The target was a PepSY domain-containing protein from Alphaproteobacteria, with this sequence: MKVFATALLLFFAATGLASANCLSQAEARAVVASGQAQPLGAVAGQAGGEIIKAQLCRQGGGYVYVLSVLKNGQVTNVTVNANR

The starting binder was a nanobody: DVQLVESGGGLVQPGGSLRLSCAASGFIFSIDVMGWFRQAPGKEREFIGSIDVSDGETFYAVSEKGRFTISRDNSKNTLYLQMNSLRPEDTAVYYCAAISLGSVNSDFYWGQGTLVTVSS

The two are predicted to dock like this:
């Protein structure tokens, strides 16, 4: 009886985990619509400037927004909690 | 070392549509994001939306109501703003912007703007 290459599948899955923590826009919309994360508008006031790009990302079993914020002619990243 | 030239502004009737263009030239290899802003008379400049140059993902201002669509033609280094269902309150100077993210100096380039007037 041959043991299936289960270890090979685990190695392949670990490679997949290293590739992304942030959601596409479509995935982010679905997560917000399902109530798993707050909509961007609910947390946008924490940015301290003009949001010119936003991504919803997984962090610590929950969600955060990583925001690119324009203020005083400079762009910085601001991370805000997106958990309910 | 980046030049942005907007075109396509003009007079349009309420309910009409207009497509703005922004041609980028110069040292464009460092540009990560392009976007549209507008400034109405007596108001602060307002962000409309942006597009990531590398993957084409768009991001629209939280207040955007879906009447405007941003796209980009990589082969021409040209950014577009398609504006539909225009209203008099859309009257503004529209600005193209190009942004280098993650550089030591936050490089932010503006066009000269193109005037859009929505009036009967």
């Amino acid at each position: 009886m041959k043991v299936f290459a289960t270890a090979l599948l685990l190695f392949f899955a670990a490679t997949g985990l290293a590739s992304a923590n942030c959601l596409s826009q479509a995935e982010a919309r679905a997560v917000v619509a399902s109530g798993q994360a707050q909509p961007l508008g609910a947390v946008a006031g924490q940015a301290g400037g003009e949001i010119i790009k936003a991504q919803l990302c997984r962090q610590g079993g929950g969600y955060v927004y990583v925001l690119s914020v324009l203020k005083n002619g400079q762009v910085t990243n601001v991370t805000v909690n997106a958990n309910r | 070392d980046v030049q942005l030239v907007e075109s396509g502004g003009g007079l349009v009737q309420p309910g009409g549509s207009l497509r703005l263009s922004c041609a980028a030239s110069g040292f464009i290899f460092s540009i990560d994001v392009m976007g549209w802003f507008r400034q109405a008379p007596g108001k602060e400049r307002e962000f409309i939306g942006s597009i990531d140059v590398s993957d084409g993902e768009t991001f629209y201002a939280v207040s955007e109501k879906g009447r405007f669509t941003i796209s980009r033609d990589n082969s021409k280094n040209t950014l577009y703003l398609q504006m539909n269902s225009l209203r008099p309150e859309d009257t503004a100077v529209y600005y193209c912007a190009a942004i280098s993210l993650g550089s030591v100096n936050s490089d932010f380039y503006w066009g000269q703007g193109t005037l859009v007037t929505v009036s009967s």

Numbering is sequential along each chain, not by an antibody scheme. Every structure and binding outcome here was computed rather than measured.

The site lay mainly on the target's strands, from Glu50 to Ala54 and around Leu70 and Val75, with helical Gln25 and Leu40 alongside. The nanobody's CDR2 met the first stretch and CDR3 the second, while its framework Phe37, Phe47 and Val62 added nonpolar contacts. Each candidate was made from, and compared with, the best design so far, called the parent.

## Candidate 1

As for changing leucine 101 to tyrosine and serine 106 to aspartate, the nanobody ended up binding worse in the prediction. Both original residues met target Val75, Leu101 by nonpolar contact and Ser106 by a hydrogen bond to its backbone. The candidate could not be placed reliably, so what replaced those contacts was unknown.

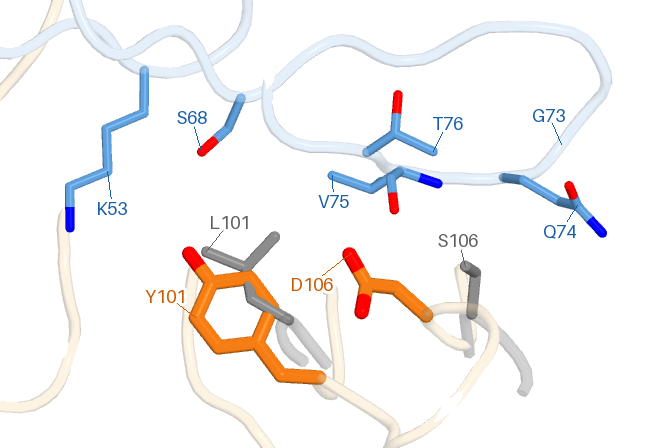
Leucine 101 to tyrosine and serine 106 to aspartate near target Gln74 and Val75, with old side chains gray, new ones orange and target residues blue. Here and below, any dashes link polar atoms that lie close in one sampled model; the text counts only contacts that most of the models share.

## Candidate 2

Predicted binding with serine 50 and threonine 58 both changed to glycine worsened. Ser50 had hydrogen-bonded to the backbone of target Ile52, while Thr58 grazed Gln25. The new arrangement was uncertain, but glycine lacks a hydroxyl and may also have loosened CDR2.

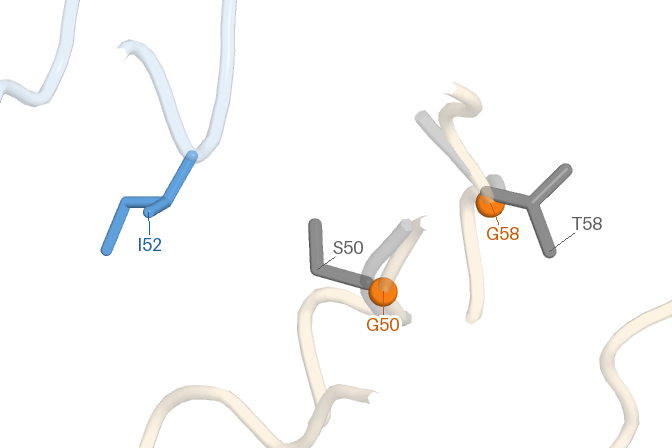
Serine 50 and threonine 58 to glycine, overlaid on the parent complex with target Ile52.

## Candidate 3

Per the model, changing serine 50 to glycine, glutamate 57 to histidine, threonine 58 to isoleucine and phenylalanine 59 to tyrosine probably impaired recognition. Besides removing the Ser50 hydroxyl, this made the ring covering target Leu40 and Ile51 through Ala54 more polar. No dependable complex emerged, and no single change could be blamed.

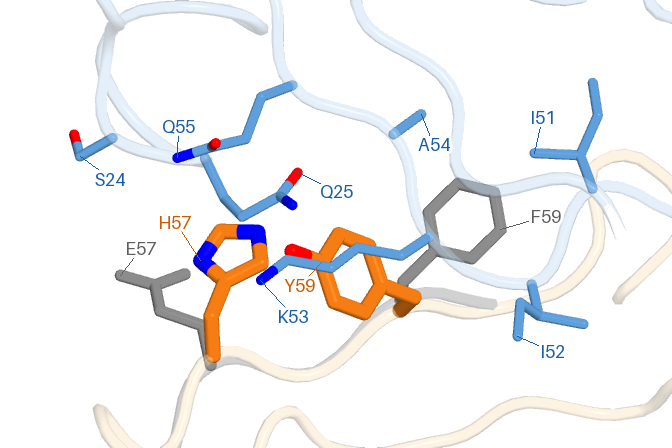
Phenylalanine 59 to tyrosine and glutamate 57 to histidine, overlaid near target Gln25 and Ile51 through Ala54.

## Candidate 4

With serines 50 and 106 both changed to phenylalanine, the modelled complex seemed more loosely bound. Its geometry was unresolved, but each serine had hydrogen-bonded to target backbone, at Ile52 and Val75 respectively, which a bulky phenyl ring cannot do.

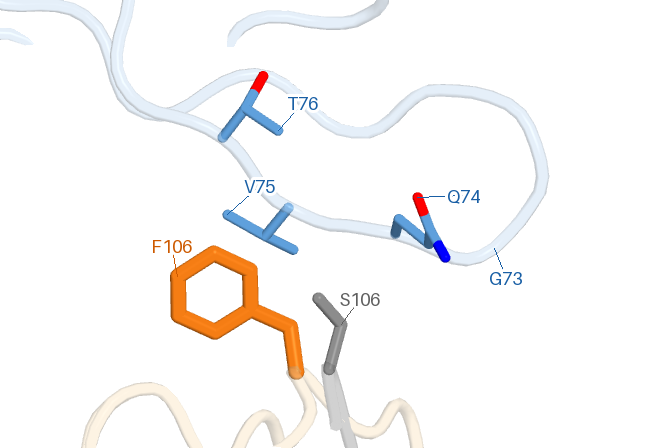
Serine 106 to phenylalanine, overlaid near target Gln74 and Val75.

## Candidate 5

According to the prediction, changing serine 54 to alanine and phenylalanine 108 to isoleucine made the binder better at holding the target. Binder position 54 had no stable contact either way. Ile108 stayed against target Leu70 but lacked the ring's contact with Val75, so the contacts did not explain the gain. This became the parent.

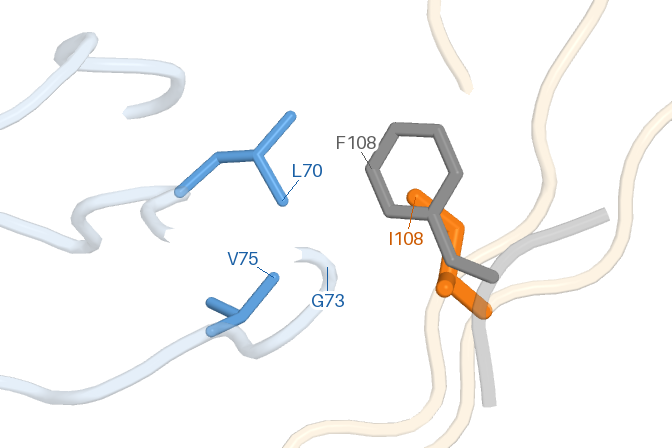
Phenylalanine 108 to isoleucine beside target Leu70, Gly73 and Val75.

## Candidate 6

As for leucine 101 to tyrosine and isoleucine 108 to asparagine, predicted binding ended up far worse, with no trustworthy placement. The parent's side chains had rested on target Val75 and Leu70, a greasy surface that probably offered polar groups little in exchange for shedding water.

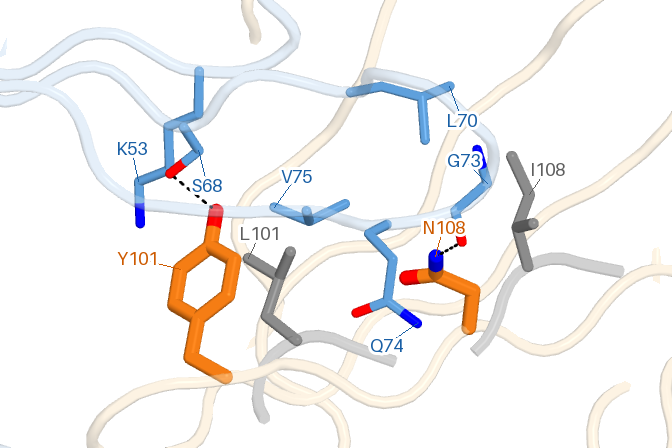
Leucine 101 to tyrosine and isoleucine 108 to asparagine near target Leu70 and Val75.

## Candidate 7

Computed binding with isoleucine 99 changed to leucine and serine 106 to threonine worsened sharply. Ile99 had touched target Ile52 and Val75, and Ser106 lay against Val75, bonded to its backbone. The new contacts could not be read, but such conservative changes suggested little tolerance for altered branching at one position or both.

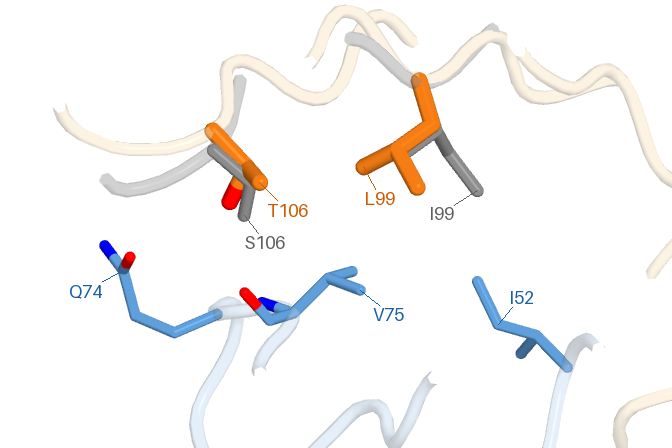
Serine 106 to threonine and isoleucine 99 to leucine, overlaid near target Ile52 and Val75.

## Candidate 8

Per the model, changing serine 50 to methionine and glutamate 57 to threonine probably impaired recognition severely, leaving the binder's position uncertain. Methionine could not reproduce the hydroxyl's bond to target Ile52, and threonine may have been too short to lie against Gln25 as glutamate had.

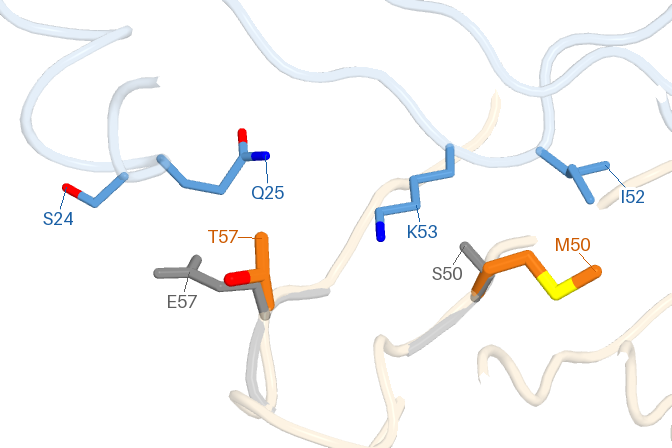
Glutamate 57 to threonine and serine 50 to methionine, overlaid near target Gln25 and Ile52.

## Candidate 9

With serine 50 changed to methionine and glutamate 57 to serine, the predicted complex seemed far more loosely bound and was again poorly defined. The shared methionine, replacing the partner of target Ile52, was the natural suspect, although both candidates also gave up the glutamate beside Gln25.

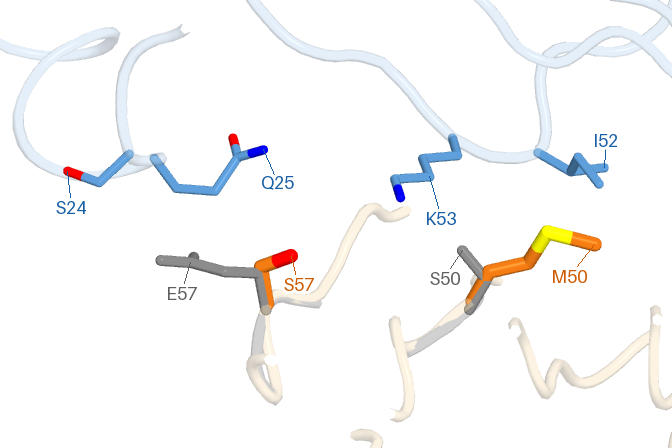
Serine 50 to methionine and glutamate 57 to serine, overlaid near target Gln25 and Ile52.

## Candidate 10

According to the prediction, changing valine 33 to isoleucine and asparagine 105 to arginine improved the binder's hold. In CDR1, the longer Ile33 settled against target Lys53, which valine had only brushed. Arg105 just reached target Gln74, where asparagine had made no lasting contact, and neighbouring Ser106 gained backbone and side-chain hydrogen bonds to Gln74. Either change might have helped, and both were carried forward.

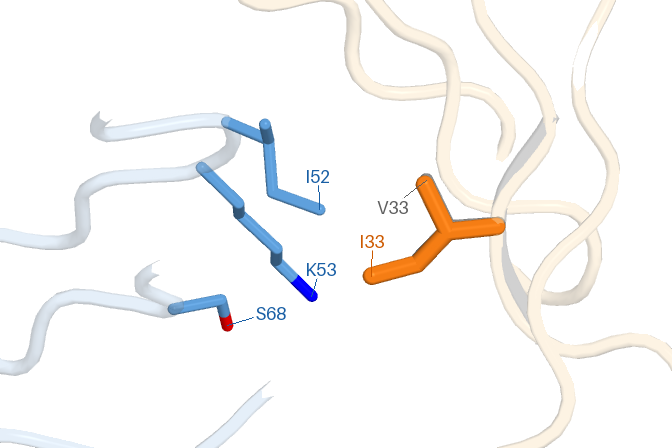
Valine 33 to isoleucine near target Lys53, with the old binder overlaid on the new complex.

## Candidate 11

As for glutamate 57 to aspartate and threonine 58 to isoleucine, the nanobody was predicted to bind about as well as before. Asp57 turned a glancing contact with target Gln25 into a hydrogen bond, while position 58 still only skimmed it. Binder Ile108 lost contact with target Gln74 and Val75, perhaps offsetting that bond. The parent was retained.

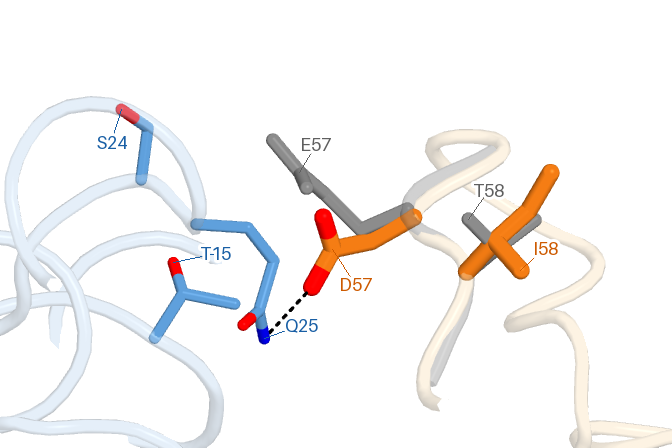
Glutamate 57 to aspartate and threonine 58 to isoleucine near target Ser24 and Gln25.

## Candidate 12

Modelled binding with aspartate 52 changed to glutamate, phenylalanine 59 to tryptophan, arginine 105 to lysine and serine 106 to alanine worsened greatly. Asp52 had formed a salt bridge with target Lys53, and Phe59 covered the same strand, so larger residues may have crowded it. Alanine also removed the hydroxyl serving target Gln74 and Val75. No credible structure distinguished these possibilities.

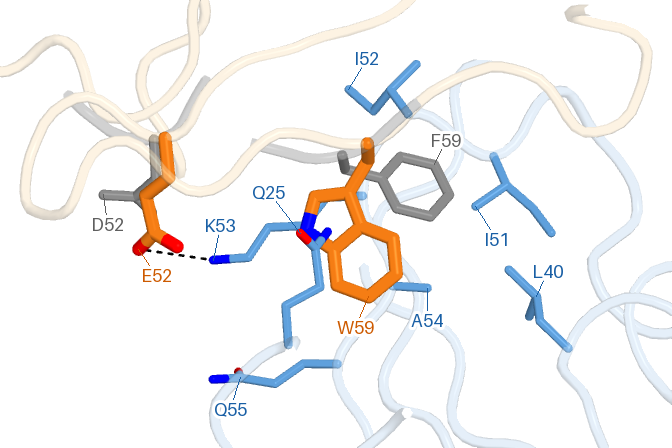
Phenylalanine 59 to tryptophan and aspartate 52 to glutamate near target Leu40 and Lys53.

## Candidate 13

Per the model, changing phenylalanine 59 to tyrosine and arginine 105 back to asparagine probably impaired recognition. Tyr59 kept target Lys53 and Ala54 but traded Leu40, Ile51 and Ile52 for Gln25, as though its hydroxyl disfavoured the nonpolar patch. Asn105 lay against target Gln74, yet Ser106 lost its side-chain hydrogen bond there, so either change could have contributed.

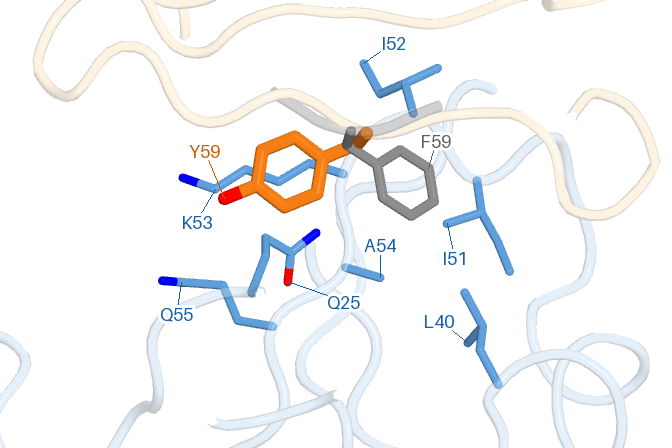
Phenylalanine 59 to tyrosine among target Gln25, Leu40 and Ile51 through Ala54.

## Candidate 14

With isoleucine 28 changed to threonine, threonine 58 to isoleucine, and serine 103 and aspartate 107 both to arginine, the computed complex seemed more tightly bound. Position 58 still only grazed target Gln25, the others had no persistent contact before or after, and binder Ile108 lost touch with Gln74. The contacts therefore left the gain unexplained. This became the parent.

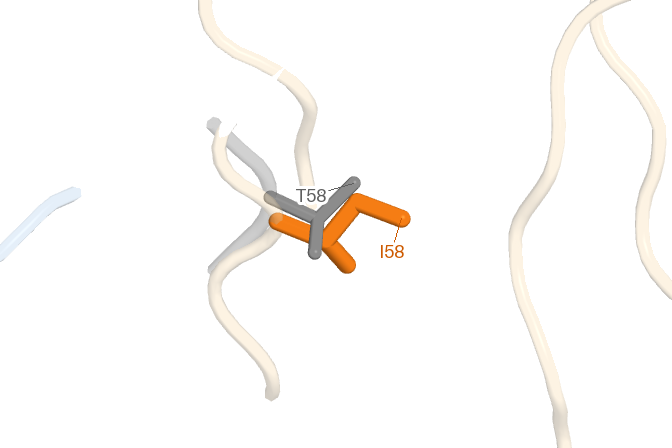
Threonine 58 to isoleucine, with no target residue close enough to be drawn.

## Candidate 15

According to the prediction, changing arginine 105 to serine and isoleucine 108 to tyrosine made the binder much worse at holding the target. In the parent, Arg105 lay along target Gln74, and Ile108 against Gly73 and Val75. Serine may have been too short or tyrosine too bulky, though the model was too uncertain to tell.

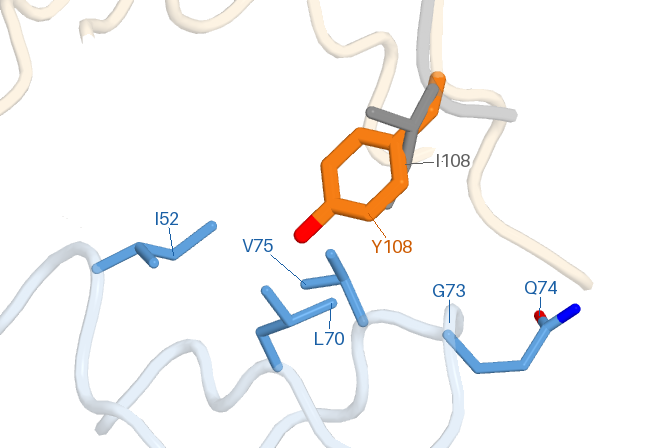
Isoleucine 108 to tyrosine near target Leu70, Gly73 and Val75.

## Candidate 16

As for phenylalanine 59 to aspartate and serine 106 to asparagine, expected binding ended up far worse, without a settled orientation. A carboxylate probably suited target Leu40, Ile51 and Ile52 poorly, and the longer asparagine may have missed serine's hydrogen bonds to Gln74 and Val75.

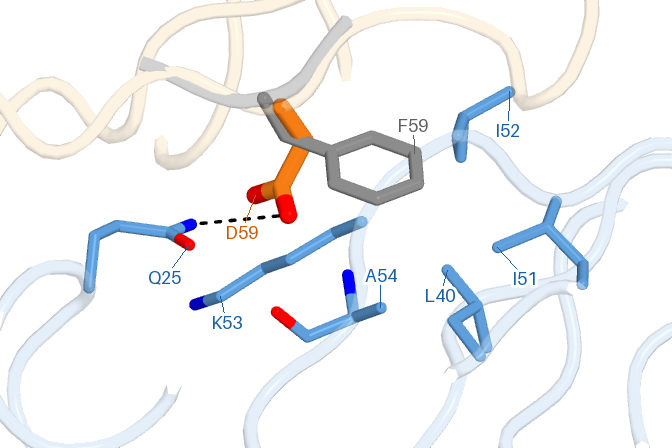
Phenylalanine 59 to aspartate near target Leu40, Ile51 and Ile52.

## Candidate 17

Predicted binding with isoleucine 33 changed to glutamine, isoleucine 58 to leucine, isoleucine 99 to valine and arginine 105 to phenylalanine worsened drastically. Ile33, Ile99 and Arg105 had fitted against target Lys53, Val75 and Gln74 respectively, while Ile58 was peripheral. Any of those fits might have suffered, but the new interface could not be established.

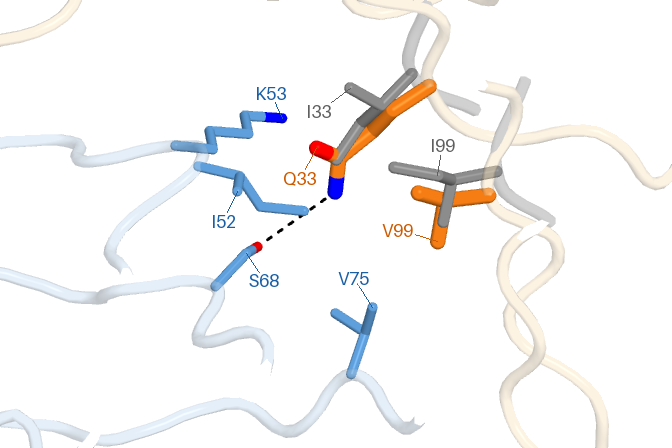
Isoleucine 33 to glutamine and isoleucine 99 to valine near target Lys53 and Val75.

## What the target favoured

Candidate 14 was the best design, predicted to bind far better than the start through a confidently modelled interface. It combined the changes from candidates 5, 10 and 14.

Its sequence was: DVQLVESGGGLVQPGGSLRLSCAASGFTFSIDIMGWFRQAPGKEREFIGSIDVADGEIFYAVSEKGRFTISRDNSKNTLYLQMNSLRPEDTAVYYCAAISLGRVRSRIYWGQGTLVTVSS

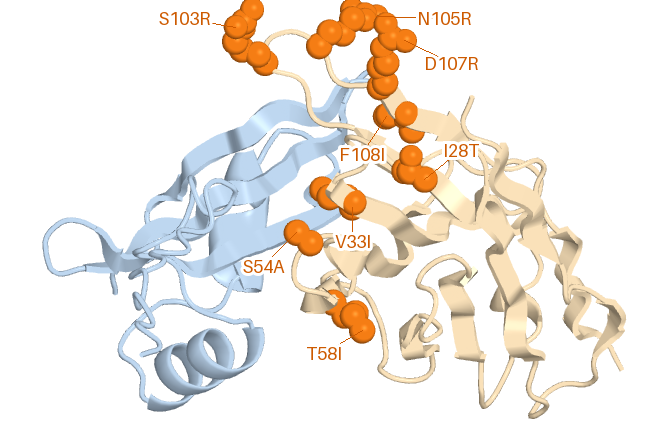
The whole final complex, with the target pale blue, the binder pale orange and side chains that differ from the start as orange spheres.

The predictions favoured small hydrogen-bonding residues against the target's strand backbone, with nonpolar contact around them. Binder Ser50 bonded to target Ile52, and Ser106 to Gln74 and Val75. Every candidate replacing either serine fared worse, though always with other changes present.

On the CDR2 side, the favoured binder laid Phe59 over target Leu40 and Ile51 through Ala54, supported by its framework Phe37, Phe47 and Val62. It met target Lys53 with both acidic Asp52 and aliphatic Ile33, and Gln25 with an acidic residue at 57. In CDR3, aliphatic Ile99, Leu101 and Ile108 surrounded target Val75, while the long Arg105 lay along Gln74.

Because no change was tested alone, these preferences remained inferences. The predictions argued against replacing either serine, putting a polar or larger residue at binder position 59, or introducing tyrosine or other polar side chains at 101 and 108.